# Design review: a minibinder for a Phaeodactylibacter putative restriction endonuclease domain-containing protein

The target is a putative restriction endonuclease domain-containing protein from Phaeodactylibacter.

Target sequence: MEAEPLKDFSLEAYLSLEQESGIKYEYHDGTVVAMAGGTIEHGLISGNIFGELKLGLRGHQKPCRAINGEVKLHIASFNKYLYPDAMAICGPLQRAPQHQDAIINPTIIVEVLSASTERYDRGDKFFFYRQIPTLKAYILIDQYSPSIETYNRIGDLWQITRTTGLDKSLAIEALNLEIPLSAVYEGVEWE

Starting binder sequence: VAEAEIKFDPDDPDELTVFVPANITEEELEELIKELPKEVKEYGFSSDVLEEFKEALYDFWRSNR

All structures and binding outcomes described here are computed predictions, and none comes from an experiment.

## The binder's second strand and second helix

The first mutant combines F19N and L57I, and predicted binding is reduced relative to the starting design. Binder F19, in the second strand, originally rests against target Q159, while binder L57, in the second helix, only grazes target I160. The mutant cannot be placed reliably on the target. Losing the aromatic ring may cost useful packing, but the effects of the two edits cannot be separated.

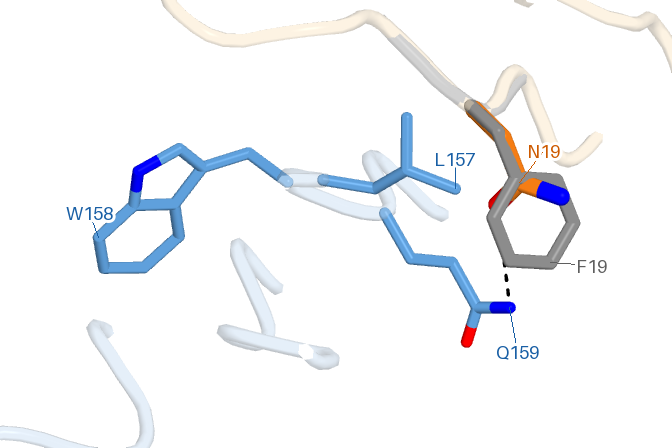
The F19N edit near target L157, W158 and Q159, with the old side chain in gray, the new one in orange and target residues in blue. Each close-up shows one of several predicted models, with close polar atoms joined by dashes; the description keeps to bonds found in a majority of the models.

With D48E, in the second helix, predicted binding is essentially unchanged. Neither aspartate nor the longer glutamate keeps a steady contact with the target, and the charge stays the same. The starting design remains the best design so far.

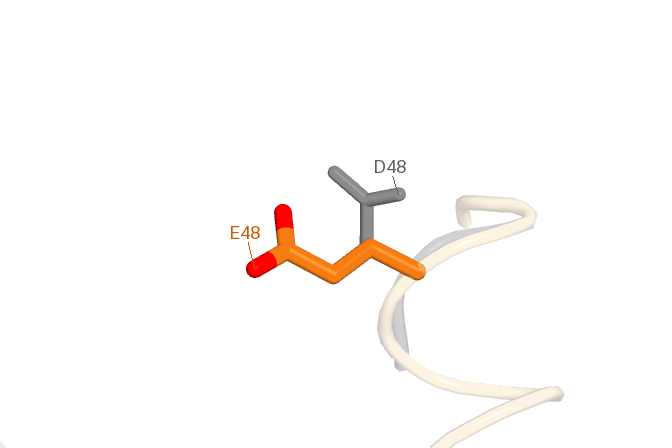
The D48E edit, with no target residue near enough to be drawn.

Pairing E15N in a loop with E52F in the second helix greatly improves predicted binding. Binder E52 forms a salt bridge with target R162, whereas F52 lies against target E149, I160 and R162, and binder D48 takes up a salt bridge to that arginine. Binder E15 leans on target T161, but N15 only brushes the target, and nearby backbone hydrogen bonds to target R162 and T164 disappear. A ring covering the isoleucine and the aliphatic parts of the charged side chains plausibly outweighs those losses, although this mutant isolates neither edit. Both are carried forward.

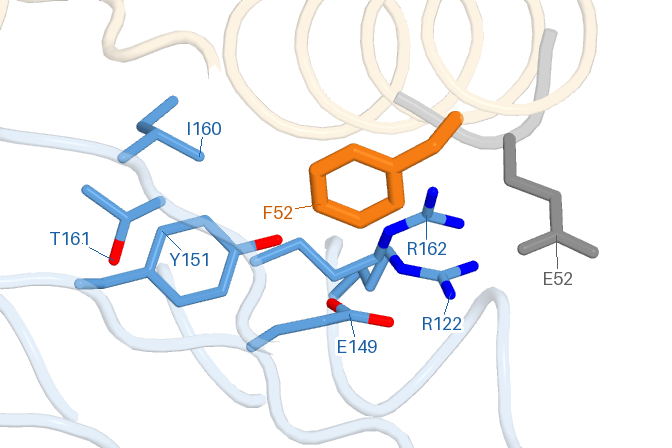
The E52F edit among target R122, E149, Y151, I160, T161 and R162.

Farther along the helix, D59N reduces predicted binding. Binder D59 sits against target R119 and R122 and forms a salt bridge with R119, while N59 only skims target R122 and G123. The likely cost is that this short amide gives up both the ion pair and the packing without bringing a new interaction in return.

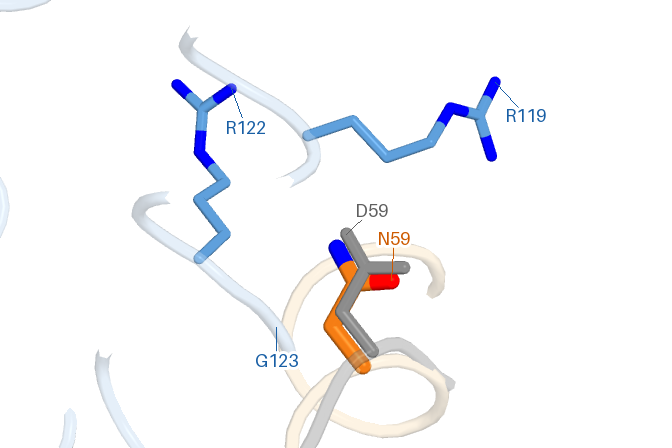
The D59N edit beside target R119, R122 and G123.

## The surface around target W158

Predicted binding is greatly reduced when V20Q and P21M enter the second strand together. In the best design so far, binder V20 pairs its backbone with target W158 and nestles against target W158 and I160, while binder P21 touches target L157. No dependable bound arrangement emerges for the mutant. A polar amide may suit this nonpolar patch poorly, or removing proline may loosen the strand.

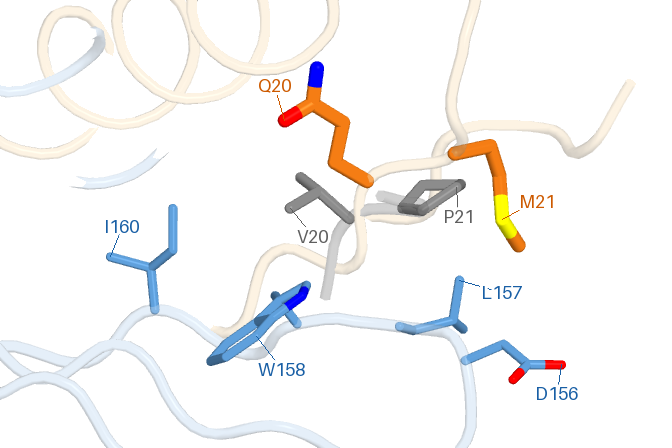
The V20Q and P21M edits alongside target D156, L157, W158 and I160.

On its own, the helix edit F60L sharply reduces predicted binding. The ring of binder F60 fits against target F126, R130 and W158. Leucine still reaches target R130 and W158 but loses F126, and binder V20 comes away from target I160. Hydrophobicity alone seems insufficient here, and the size and flat face of the ring probably matter.

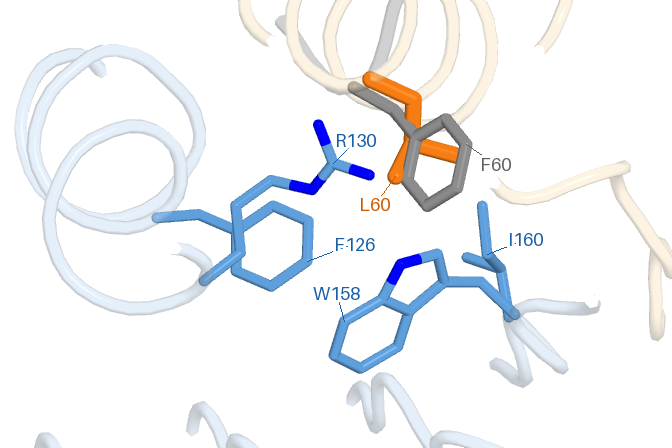
The F60L edit with target F126, R130, W158 and I160, the old binder overlaid on the new pose.

## Target arginines and neighboring I160

F52R brings a large reduction in predicted binding. Binder R52 finds a salt bridge with target E118 and still touches target R162, but it gives up the ring's contacts with target E149 and I160. It also puts positive charge close to target R122 and R162. Lost packing and repulsion apparently outweigh both the new salt bridge and the return of the loop's backbone hydrogen bonds.

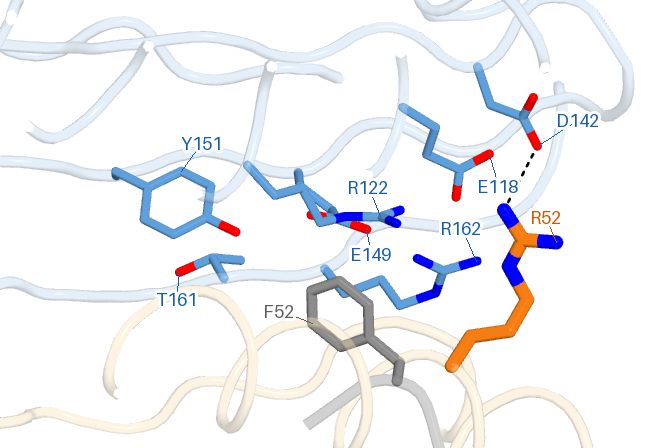
The F52R edit with surrounding target residues, including E118, R122, E149 and R162.

With D59Q, predicted binding is improved. Binder Q59 stays against target R122 but drops the aspartate's salt bridge to target R119. Binder E55 now pairs with R119 and no longer sits near the like charge of target E118. Position 59 therefore does not need a negative charge. Glutamine's extra length may preserve packing that asparagine cannot, while a neighbor supplies the ion pair. This mutant becomes the best design so far.

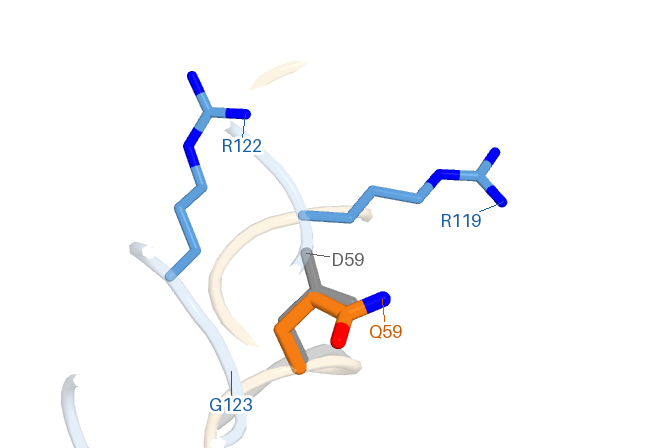
The D59Q edit beside target R119, R122 and G123.

The mutant carrying V18D in the strand and F53L in the helix has greatly reduced predicted binding. Both original residues meet target I160, binder V18 through a backbone hydrogen bond and binder F53 through packing. The mutant's position on the target is uncertain. Aspartate is a poor strand former and leucine offers less surface than phenylalanine, so either edit could be responsible.

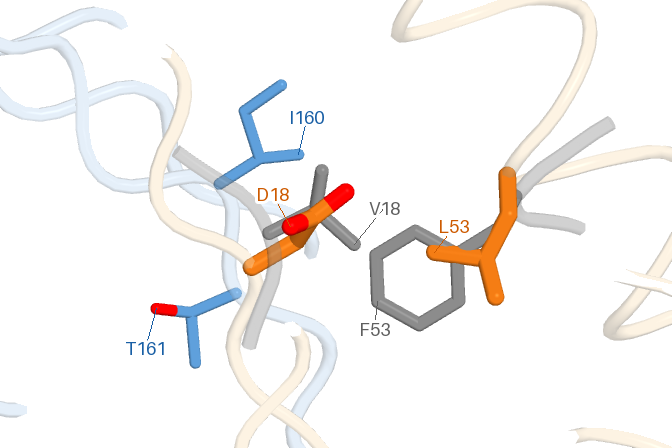
The V18D and F53L edits near target I160 and T161.

Together, D12E and F52S strongly reduce predicted binding. Binder position 12, in a loop, has no lasting target contact before or after. Binder S52 hydrogen-bonds to target E149 and R162 but lacks the ring's contact with target I160, and the salt bridge from binder D48 to target R162 is lost. The contacts point to serine as a poor substitute for a broad ring, though D12E is not ruled out.

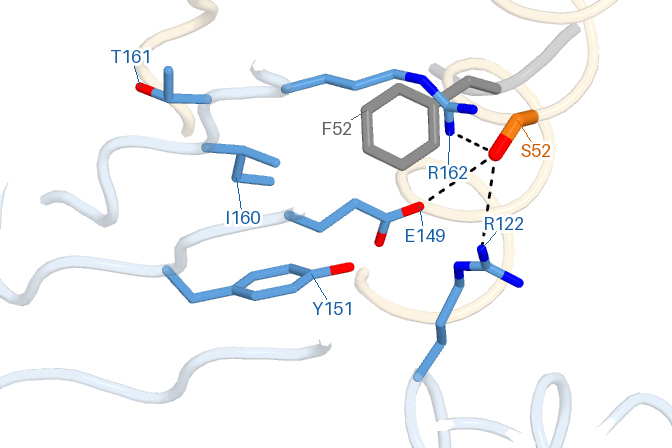
The F52S edit among target R122, E149, Y151, I160, T161 and R162.

## Along the binding face of the second helix

Combining D48E with S63G leaves predicted binding about the same, and neither edit is kept. Binder E48 preserves the salt bridge to target R162. Binder S63 lies against target G123 and F127 and hydrogen-bonds to target R130, whereas glycine makes only glancing contact. The serine's interactions appear dispensable, unless the two edits offset each other.

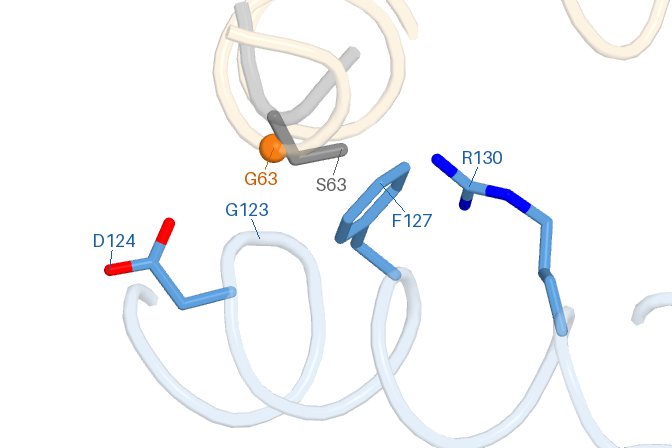
The S63G edit near target G123, D124, F127 and R130.

Predicted binding is greatly reduced by A56R. Binder A56 lightly touches target R122 and Y151. The arginine gains a salt bridge with target E149 but presses against the positively charged target R122. Meanwhile, binder F52 loses target I160 and binder E55 loses its salt bridge to target R119. A bulky cation here seems to disrupt more than it adds.

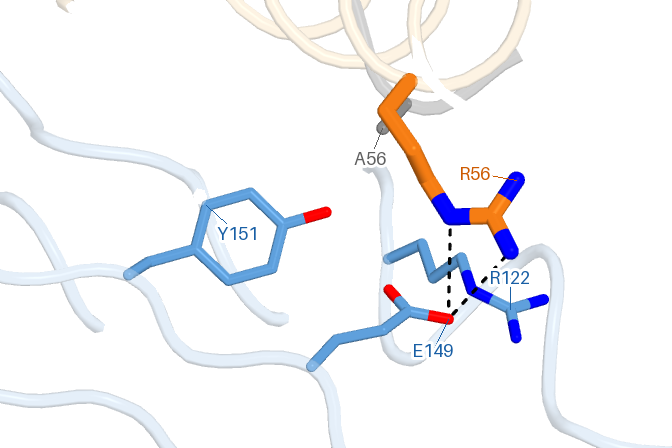
The A56R edit beside target R122, E149 and Y151.

F52L causes a steep reduction in predicted binding. Where binder F52 spans target E149, I160 and R162, the leucine mutant yields no trustworthy complex, so its contacts cannot be read. Taken with the arginine and serine mutants, this single edit suggests that the site favors a broad aromatic face that a smaller hydrophobic side chain cannot supply.

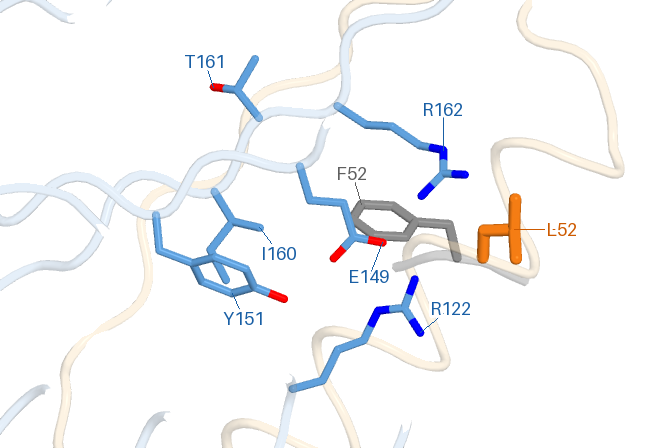
The F52L edit among target R122, E149, Y151, I160, T161 and R162.

When A56G accompanies Q59K, predicted binding is greatly reduced. Binder A56 and Q59 both lie by target R122 beforehand, and the mutant has no well-defined placement. Glycine may destabilize the helix, and lysine may be repelled by target R119 and R122, but neither explanation is tested separately.

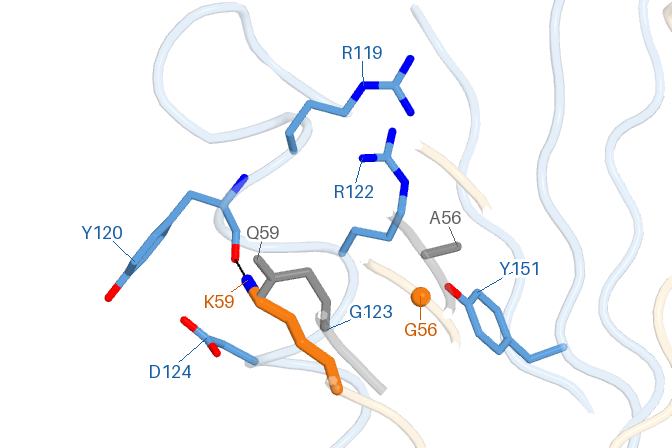
The A56G and Q59K edits with target residues including R119, R122, G123 and Y151.

## The loop beside target D156 and the binder's helices

A22L with F60V greatly reduces predicted binding. In the loop, binder L22 keeps alanine's backbone hydrogen bond to target D156 and adds packing against target R153, D156, L157 and W158. Binder V60 touches target Y151 and W158 and makes a backbone hydrogen bond to target R130, but the ring's packing on target F126 and R130 is gone. Binder E55 and Q59 also lose their arginine partners. The resemblance to F60L makes valine the likelier cause, leaving the effect of L22 unknown.

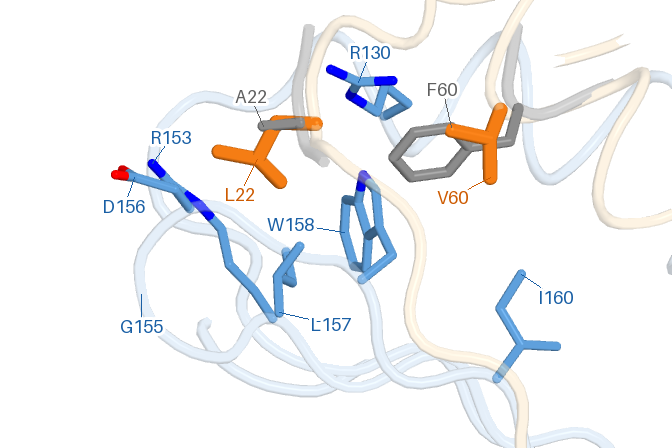
The A22L and F60V edits with target residues including R130, R153, D156 and W158, the old binder overlaid on the new pose.

A22Q with E30D improves predicted binding. Binder Q22 retains the backbone hydrogen bond to target D156 and, being longer than alanine, also settles against target W158. Binder position 30, in the first helix, has no steady target contact as either acid. The added packing is a plausible explanation, but an indirect effect of E30D remains possible. Both edits join the best design so far.

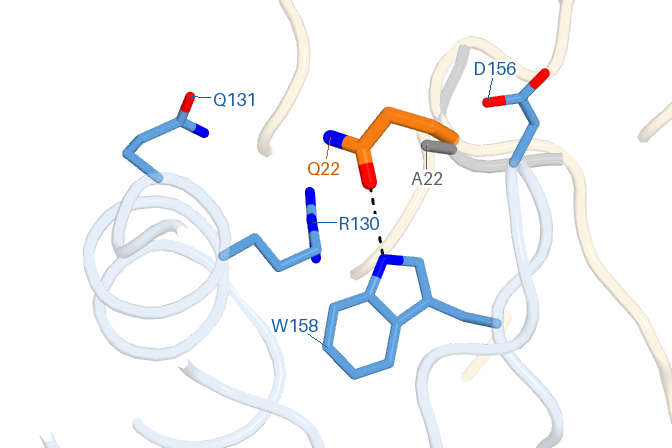
The A22Q edit near target R130, Q131, D156 and W158.

## The helix opposite target R122 and E149

For the mutant with F53Y and A56R, predicted binding is greatly reduced. Binder Y53 keeps the ring's contact with target I160 and adds a hydrogen bond to its backbone. Binder R56 again pairs with target E149 while crowding target R122, and binder F52 again loses target I160. This repeats the pattern of A56R alone, so it says little about the tyrosine.

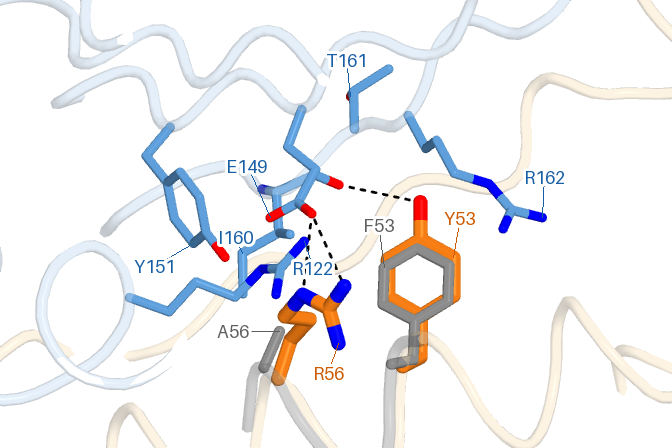
The F53Y and A56R edits among target R122, E149, Y151, I160, T161 and R162.

Joining D48E to A56R produces a large reduction in predicted binding. Binder E48 maintains the salt bridge to target R162, while binder R56 makes the same contacts with target E149 and R122, and binder F52 separates from target I160. Since D48E makes little difference in earlier mutants, the arginine is the probable cause.

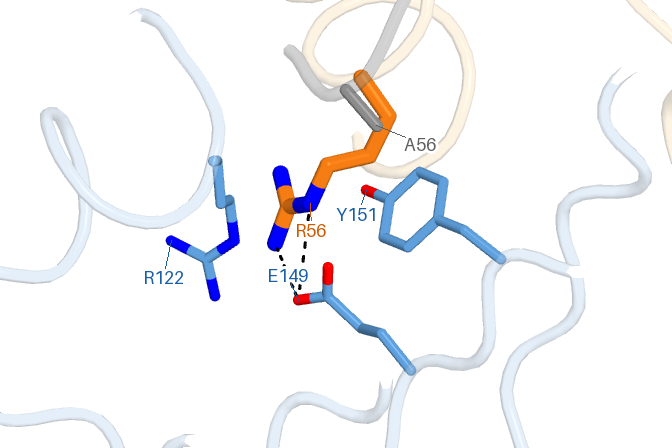
The A56R edit of this double mutant, with target R122, E149 and Y151.

## The whole interface

The best design overall carries E15N, A22Q, E30D, E52F and D59Q. Its interface is modelled with confidence, and its predicted binding is greatly improved over the starting design.

Final binder sequence: VAEAEIKFDPDDPDNLTVFVPQNITEEELDELIKELPKEVKEYGFSSDVLEFFKEALYQFWRSNR

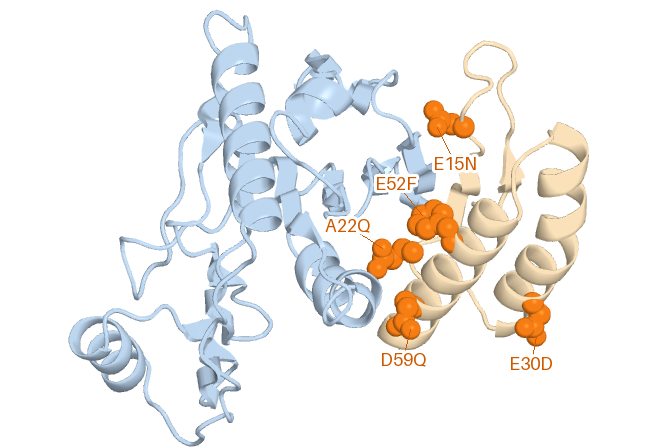
The whole final complex, with the target in pale blue, the binder in pale orange and side chains that differ from the start as orange spheres.

The predictions favor a binder that pairs a strand with the target and lays a helix beside it. Binder V18, V20 and Q22 make backbone hydrogen bonds to target I160, W158 and D156, respectively, while binder F19 and P21 cover target L157. Nonpolar residues appear preferable at binder positions 18 to 21, and glutamine suits position 22, although this evidence all comes from paired edits.

On the helix, the clearest preferences are for phenylalanine at binder position 52, against target E149, I160 and R162, and at binder position 60, against target F126, R130 and W158. Even leucine greatly reduces predicted binding at either site. Binder F53 adds packing on target I160. The predictions also favor a small alanine at binder position 56 and glutamine over aspartate or asparagine at 59, with acidic residues at 48 and 55 facing target R162 and R119.

They disfavor shrinking the aromatic anchors and bringing positive charge close to target R119, R122 or R162. In these mutants, a new salt bridge or hydrogen bond does not make up for lost aromatic packing.